Mutating a nanobody against a phage tail assembly protein

The target, a phage tail assembly protein from Phyllobacteriaceae: MAEIVVPLSRQYEAHGEVFKSVTVREPGWEDYLALGEPYEIQRAGGQEVVIENTATIAAYVKRCIVTPGTEKLGELGVLDSRKVRDTVIDFFRHSSPPAVS

The starting binder, a 121-residue nanobody: QVQLQESGGGLVQPGGSLRLSCAASGFTDNGSDQSWVRQAPGEGREWVSVIRSYSGTTYYVDSVKGRFTIARDNVKNTLYLLMDSLKSDDTAVYYCAKRVYISNNTWILYWGQGTQVTVSS

Folding the sequences together gives this model.
Amino acid sequence: MAEIVVPLSRQYEAHGEVFKSVTVREPGWEDYLALGEPYEIQRAGGQEVVIENTATIAAYVKRCIVTPGTEKLGELGVLDSRKVRDTVIDFFRHSSPPAVS
Amino acid sequence: QVQLQESGGGLVQPGGSLRLSCAASGFTDNGSDQSWVRQAPGEGREWVSVIRSYSGTTYYVDSVKGRFTIARDNVKNTLYLLMDSLKSDDTAVYYCAKRVYISNNTWILYWGQGTQVTVSS
């Protein structure tokens, strides 16, 4: 399974541990079976409109944190939280072929 | 109207270099990520690289790390993919893509027409 190290914008300290990155793993079949698609995709007029399921995305993020433990991430700033979230959801960029217009 | 237009593709020998460009027009937002996606004949799409507008952070698929560089020129509103040390496996149509949020949880993925890259020995 692929793992990605997400460098953070600054150093954090939580529960006696200092960290500057978050490692996430690729979601697996057990994750997908439990959670399903994190997006709904609608196609209209030669474009795709994507509706995020924010609860499902949050569930994927929580399951896919490898290090540090998720209990240590409560102090992440918004920028770094988005980096981690986006890294996990980017594994789902395998959408249908683009509509040609 | 919004438009993405790729250019810079072509035929190149293994080990060669190319620079792909994607000119964006008509977009009013600055908070979107942009991507290069490739599709080889008979294969699915592969997300090659992403650059995120809000942080400038980049992503590369493992097969291109160290060889490809994504960059954005905000003055020209143009996305680049600098490709070095090209291999036959890099042969594909390369698409520029831009994610634009239209609400908190809803976005549109805009695509260009694609530019062909052929690496032939």
């Amino acid at each position: 399974m692929a793992e990605i190290v997400v460098p953070l914008s600054r150093q954090y300290e939580a529960h006696g541990e200092v960290f500057k990155s978050v490692t996430v793993r690729e979601p697996g079949w057990e994750d997908y079976l439990a959670l399903g698609e994190p997006y709904e995709i609608q196609r209209a007029g030669g474009q795709e409109v994507v509706i995020e399921n924010t609860a499902t995305i949050a569930a994927y993020v929580k399951r896919c944190i490898v290090t540090p433990g998720t209990e240590k991430l409560g102090e992440l700033g918004v920028l770094d939280s988005r980096k981690v979230r986006d890294t996990v959801i980017d594994f789902f960029r395998h959408s249908s072929p683009p509509a040609v217009s | 109207q919004v438009q993405l237009q790729e250019s810079g593709g072509g035929l190149v020998q293994p080990g060669g270099s190319l620079r792909l460009s994607c000119a964006a027009s008509g977009f009013t937002d600055n908070g979107s990520d942009q991507s290069w996606v490739r599709q080889a004949p008979g294969e699915g799409r592969e997300w090659v690289s992403v650059i995120r507008s809000y942080s400038g952070t980049t992503y590369y698929v493992d097969s291109v790390k160290g060889r490809f560089t994504i960059a954005r020129d905000n003055v020209k509103n143009t996305l680049y993919l600098l490709m070095d040390s090209l291999k036959s496996d890099d042969t594909a149509v390369y698409y520029c893509a831009k994610r634009v949020y239209i609400s908190n949880n809803t976005w549109i993925l805009y695509w260009g027409q694609g530019t062909q890259v052929t690496v032939s020995s």

The site has two main parts. A target strand running from Gln47 to Glu52 pairs with the binder's CDR3 loop, while a helical stretch bearing Leu79, Arg82, Lys83, Asp86, Asp90 and Arg93 mostly faces CDR2. Numbering is sequential along each chain and follows no antibody scheme.

All structures and binding outcomes here are computed predictions, not measurements. Each variant is made from, and compared with, the current lead, meaning the best design so far.

Q: Is there any binding benefit from changing Trp107 to Tyr in CDR3?

A: Yes, a predicted benefit, and this variant becomes the current lead. Tyr107 keeps the backbone hydrogen bond to target Val50 and still rests against target Val50 and Glu52. Its predecessor's hydrogen bond to Glu52 is lost, while binder Trp111 gains one to target Glu48. The smaller ring may let the loop settle better along the strand.

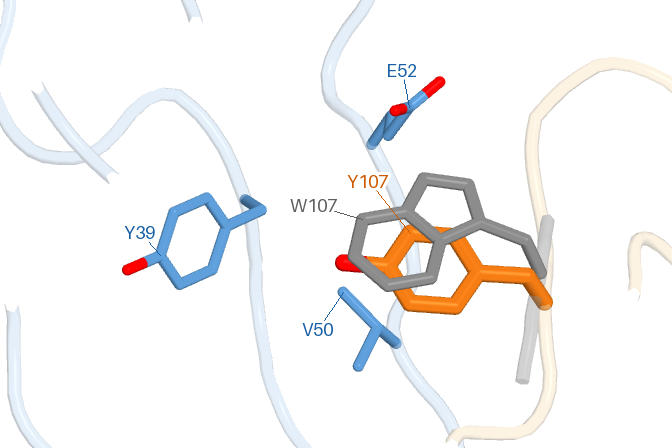
Trp107 to Tyr, with the old side chain gray, the new one orange, and target Tyr39, Val50 and Glu52 blue. Dashes in these pictures mark polar contacts in a single prediction; a bond that most other predictions lack is treated as absent in the text.

Q: Do Tyr54 to Leu and Gly56 to Phe in CDR2, with Arg99 to Leu in CDR3, make a better or a worse binder?

A: A better binder, as modelled, and all three mutations carry forward. Leu54 preserves the contact with target Arg82, and Phe56 reaches target Leu79, where glycine offers no side chain. Leu99 removes a positive charge near target Arg93. Binder Ser55 and Thr57 gain helix contacts, although binder Asp33 loses its salt bridge to Arg93. Added hydrophobic contact and reduced repulsion are plausible causes, but their contributions cannot be separated.

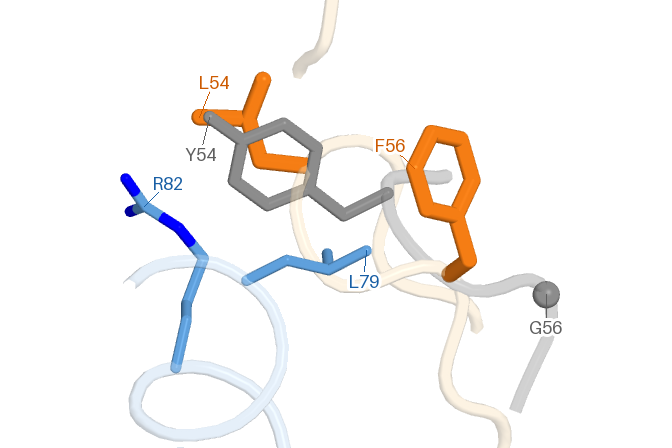
Tyr54 to Leu and Gly56 to Phe, with target Leu79 and Arg82.

Q: Evaluate Thr57 to Ser and Tyr59 to Trp in CDR2, with Leu109 to His in CDR3: better, worse or equivalent?

A: Worse, by prediction. Ser57 loses threonine's contact with target Lys83. Trp59 still meets target His94 but lacks tyrosine's hydrogen bond to it and its contact with target Asp90. His109 gives up the backbone pairing with target Glu48. Any of these losses could contribute.

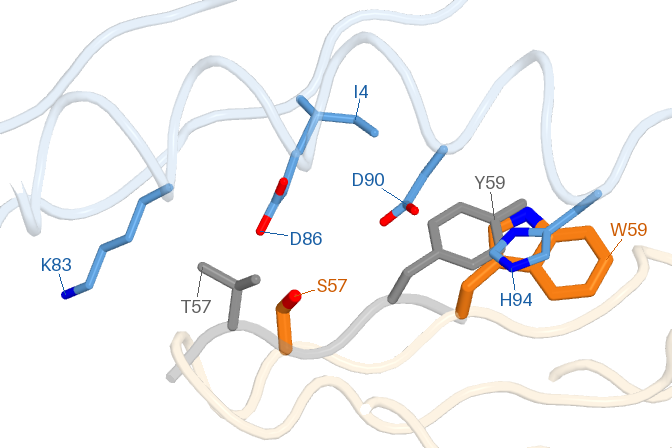
Tyr59 to Trp and Thr57 to Ser, with target Lys83, Asp86, Asp90 and His94.

Q: How would you describe the impact of Tyr101 to Asp, in CDR3?

A: Strongly negative, the prediction suggests. Tyr101 lies against target Glu52 and hydrogen-bonds to it, whereas the variant cannot be placed reliably on the target. Aspartate removes the ring and would bring a negative charge toward the glutamate, a likely source of repulsion.

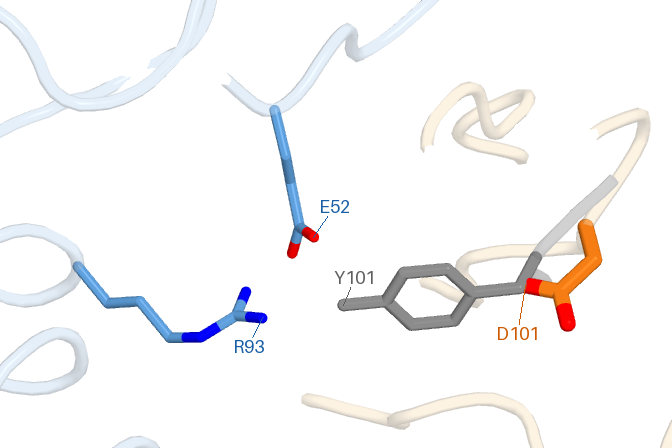
Tyr101 to Asp, with target Glu52 and Arg93.

Q: Ser55 to Arg with Leu99 to Ile would impair recognition of the target. True or false?

A: True, predicted recognition is badly impaired, and no dependable complex emerges. Binder Ser55 fits against target Arg82 and Lys83 and hydrogen-bonds to target Asp86. A long, positive arginine may be crowded and repelled there, although the mutation at binder position 99 could also be responsible.

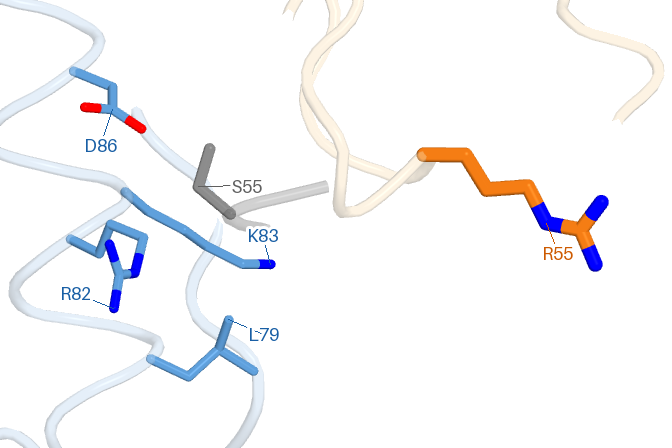
Ser55 to Arg, overlaid on the earlier design's pose, with target Leu79, Arg82, Lys83 and Asp86.

Q: Does Tyr110 to Met, in CDR3, bring any binding benefit?

A: None. It is a large predicted liability, leaving the binder's placement uncertain. Tyr110 only grazes target Gln47, so its contacts do not explain the result. The ring might instead support the shape of CDR3.

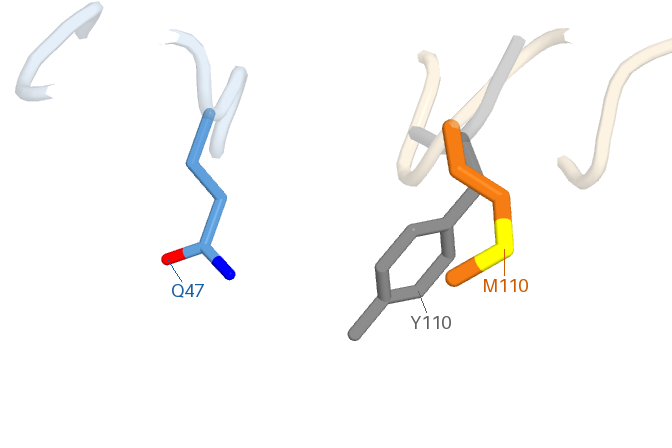
Tyr110 to Met, overlaid on the earlier design's pose, with target Gln47.

Q: Does changing the binder's Val50 to Tyr, in CDR2, make it better or worse?

A: Worse, as computed. Valine hardly reaches target Asp90, while tyrosine hydrogen-bonds to its side chain and backbone and also presses against target Arg93. These added contacts do not explain the decline, though accommodating the larger ring may have a cost.

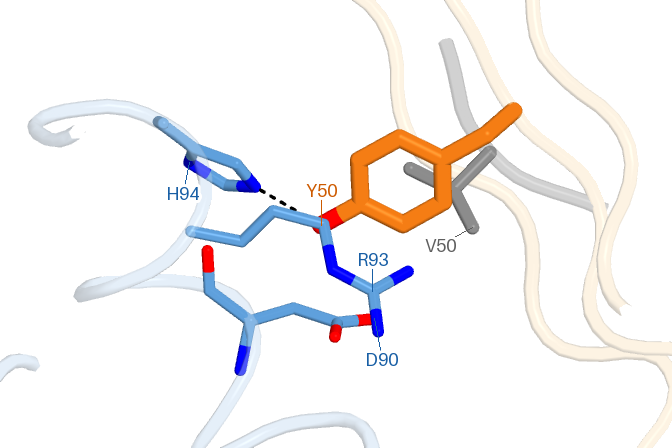
Binder Val50 to Tyr, with target Asp90, Arg93 and His94.

Q: Evaluate Leu99 to Val: better binder, worse binder or equivalent?

A: A far worse binder in the prediction, with no convincing bound arrangement. Leu99 only brushes target Arg93, so lost contact is not an adequate explanation. Valine branches close to the backbone, as does the isoleucine tried earlier, and that shape may suit the base of CDR3 poorly.

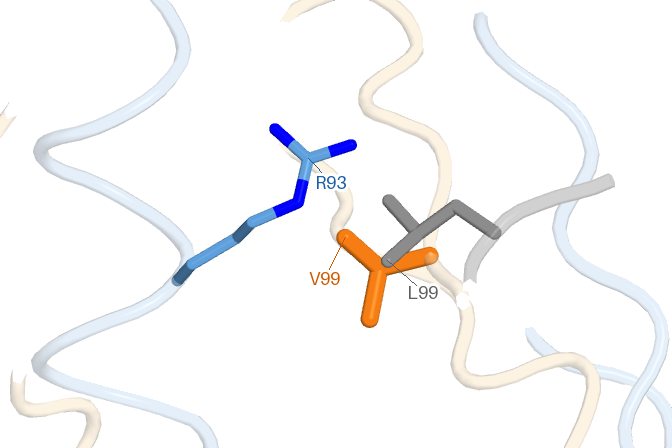
Leu99 to Val, overlaid on the earlier design's pose, with target Arg93.

Q: What is the impact of Arg52 to Tyr, in CDR2, together with Tyr101 to Pro?

A: Strongly negative for predicted binding, and the complex is unresolved. Binder Arg52 forms salt bridges with target Asp86 and Asp90, which neutral tyrosine cannot replace. Proline cannot reproduce Tyr101's hydrogen bond to target Glu52 and may distort the loop. Both parts of the interface could suffer.

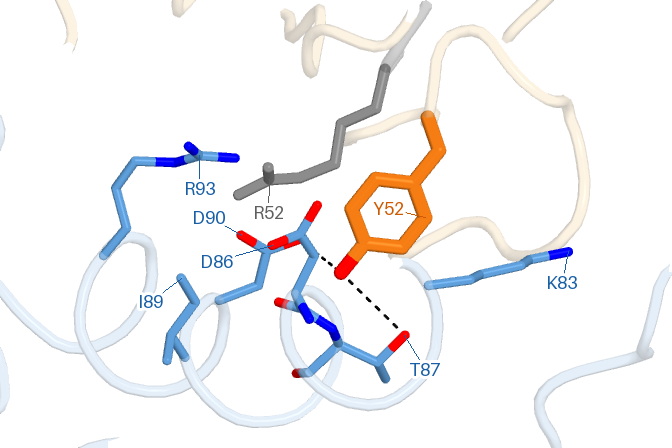
Arg52 to Tyr, with target Lys83, Asp86, Asp90 and Arg93.

Q: Is there any binding benefit from Leu109 to Arg?

A: None. It is a major predicted liability. Arg109 keeps the backbone pairing with target Glu48, adds a salt bridge to it and hydrogen-bonds to the backbone of target Arg93. However, the binder shifts: its Trp47 leaves target Arg93, its Leu54 and Ser55 leave target Arg82, and its Asp33 approaches the like-charged target Asp90. These disruptions appear to outweigh the local gains.

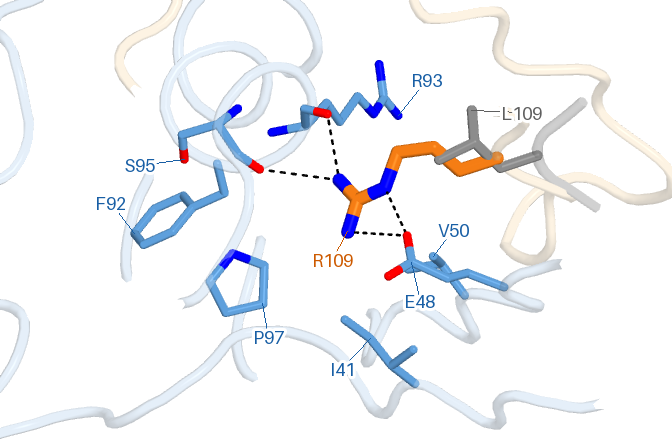
Leu109 to Arg, with target Glu48, Val50, Arg93 and Pro97.

Q: Do Arg52 to Glu, Tyr59 to Asp and, in CDR3, Thr106 to Leu make a better or a worse binder?

A: A much worse binder is predicted, with no trustworthy placement. In the current lead, Arg52 and Tyr59 both contact target Asp90, and Arg52 also pairs with target Asp86. Two new acids would probably repel this patch. Binder Thr106 only skims the target strand, and leucine's effect there is not isolated.

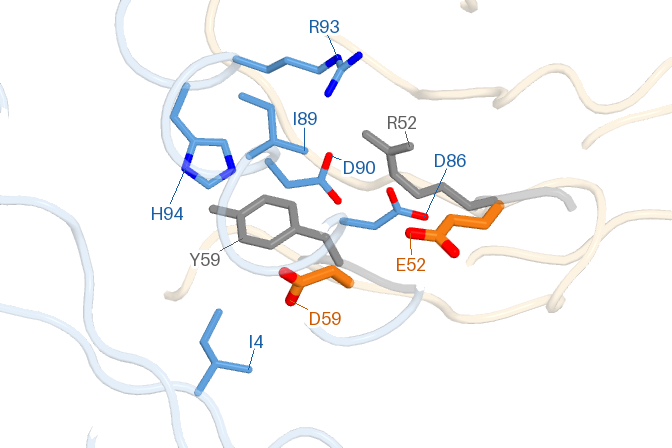
Arg52 to Glu and Tyr59 to Asp, overlaid on the earlier design's pose, with target Asp86, Asp90, Arg93 and His94.

Q: Evaluate Leu54 to Glu, Tyr59 to Glu and Thr106 to Ile: better, worse or equivalent?

A: Far worse, as modelled. Glu54 loses leucine's contact with target Arg82, and Glu59 loses tyrosine's hold on target Asp90 and His94. Ile106 gains contact with target Ile51, but the binder moves and its Trp47 and Ser55 lose packing against the helix. Acidic side chains may be poor substitutes on this face.

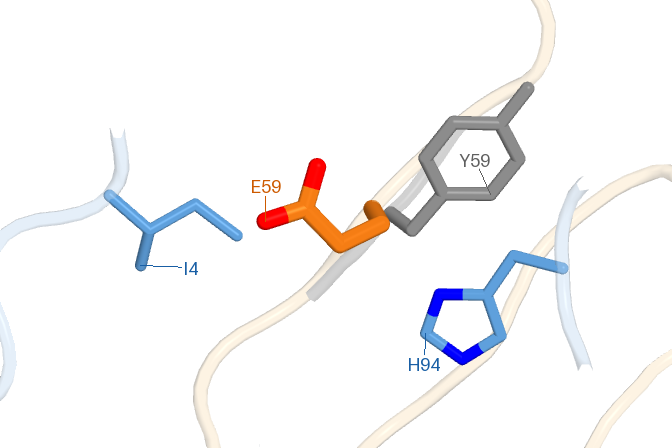
Tyr59 to Glu, with the old binder overlaid on the new pose, beside target Ile4 and His94.

Q: How do Leu99 to Trp, Thr106 to Trp and Tyr107 to Met affect binding?

A: Very negatively, by prediction, and no reliable complex is found. Methionine removes a ring that lies against target Val50 and Glu52 and, in the current lead, hydrogen-bonds to target Arg93. The two tryptophans may also crowd CDR3, so no single mutation takes the blame.

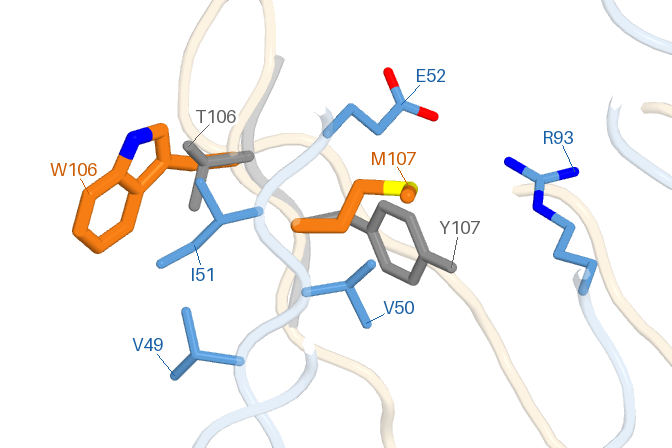
Tyr107 to Met and Thr106 to Trp, with target Val49, Val50, Ile51, Glu52 and Arg93.

Q: Thr58 to Ile, in CDR2, with Leu109 to Ile would impair recognition. True or false?

A: False, predicted recognition improves, and this variant becomes the current lead. Ile109 trades the contacts with target Glu48 for hydrophobic packing against target Val50 and Pro98. Binder Val50 and Tyr59 now meet target Arg93, and binder Ser55 gains a backbone hydrogen bond to target Lys83. Position 58 has no consistent target contact before or after, but it could act indirectly, so the credit stays with the pair.

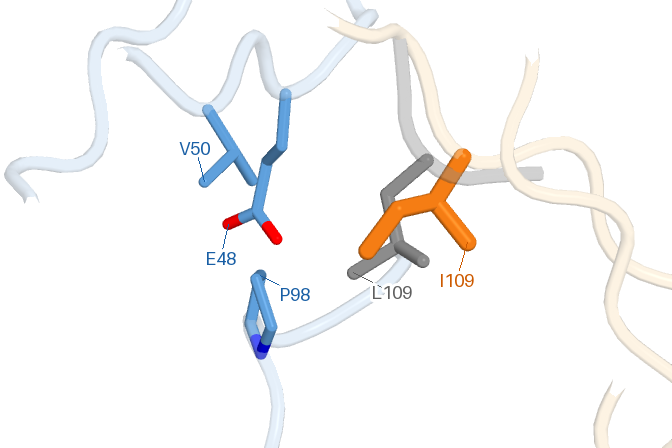
Leu109 to Ile, with target Glu48, Val50 and Pro98.

Q: Is there any binding benefit from Thr106 to Trp alone?

A: None. It is a severe predicted liability, and the binder has no clear bound position. Thr106 lightly touches target Val49, Val50 and Ile51, between binder Asn105 and Tyr107, which both pair with the strand's backbone. A bulky ring may disrupt that pairing.

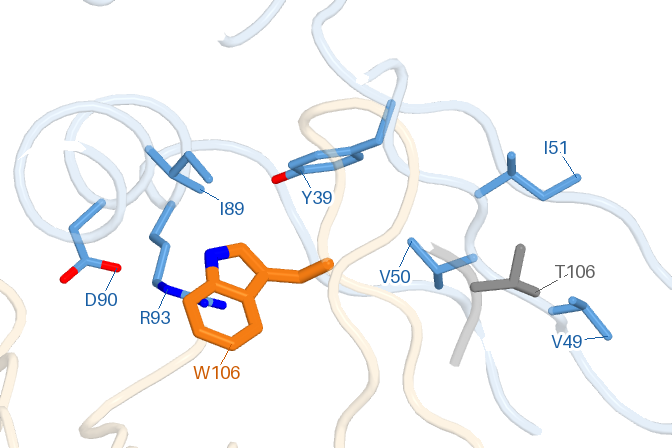
Thr106 to Trp, overlaid on the earlier design's pose, with target Tyr39, Val49, Val50 and Ile51.

Q: Do Arg52 to Tyr, Leu54 to Pro and Tyr59 to Glu make a better or a worse binder?

A: A far worse binder is expected, and its placement is uncertain. Tyr52 cannot form the salt bridges to target Asp86 and Asp90, Glu59 would put an acid near Asp90, and Pro54 may bend CDR2 where leucine meets target Arg82. All three could contribute.

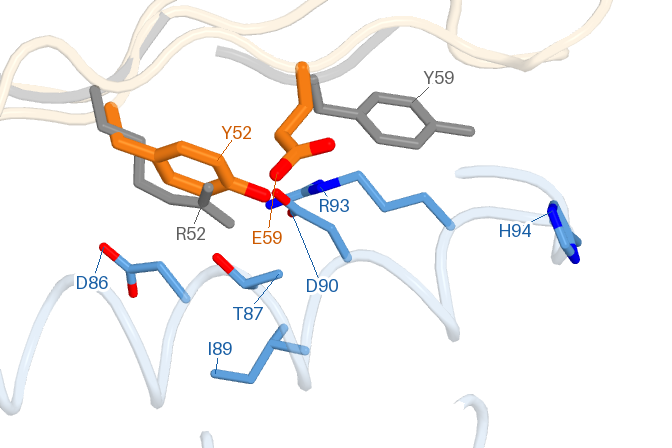
Arg52 to Tyr and Tyr59 to Glu, overlaid on the earlier design's pose, with target Asp86, Asp90, Arg93 and His94.

The best design overall carries Tyr54 to Leu, Gly56 to Phe, Thr58 to Ile, Arg99 to Leu, Trp107 to Tyr and Leu109 to Ile. It is predicted to bind far better than the start, with a confidently modelled interface.

Its sequence: QVQLQESGGGLVQPGGSLRLSCAASGFTDNGSDQSWVRQAPGEGREWVSVIRSLSFTIYYVDSVKGRFTIARDNVKNTLYLLMDSLKSDDTAVYYCAKLVYISNNTYIIYWGQGTQVTVSS

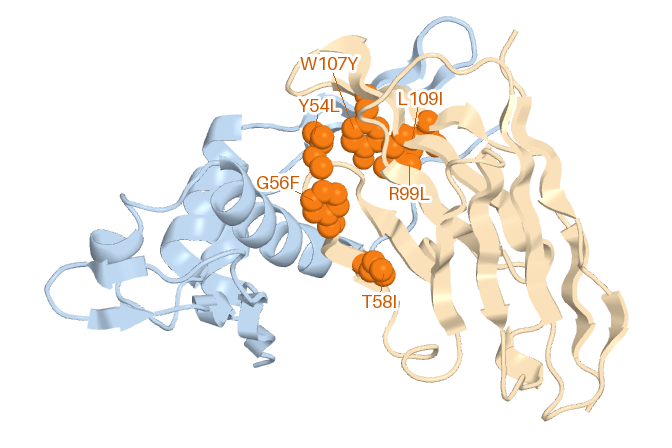
The final complex, with the target pale blue, the binder pale orange and side chains that differ from the start as orange spheres.

Against the target helix, the predictions favor a positive binder Arg52 facing target Asp86 and Asp90, a small polar Ser55, and nonpolar or aromatic side chains at binder positions 54, 56 and 59. Most of that evidence comes from combined mutations. Along the target strand, they favor backbone pairing through binder Asn105 and Tyr107, with the binder's Tyr101 and Tyr107 rings beside target Glu52. Binder Ile109 and the framework residues Val37, Arg45, Trp47 and Trp111 pack against the target loop bearing Pro97, Pro98 and Val100.

The predictions also favor keeping binder Leu99 and Tyr110, despite their scant contacts. They argue against acids at binder position 101 and probably across the contacting face of CDR2, large rings at binder positions 50 and 106, and arginine at 109, whose added salt bridge comes with a displaced interface.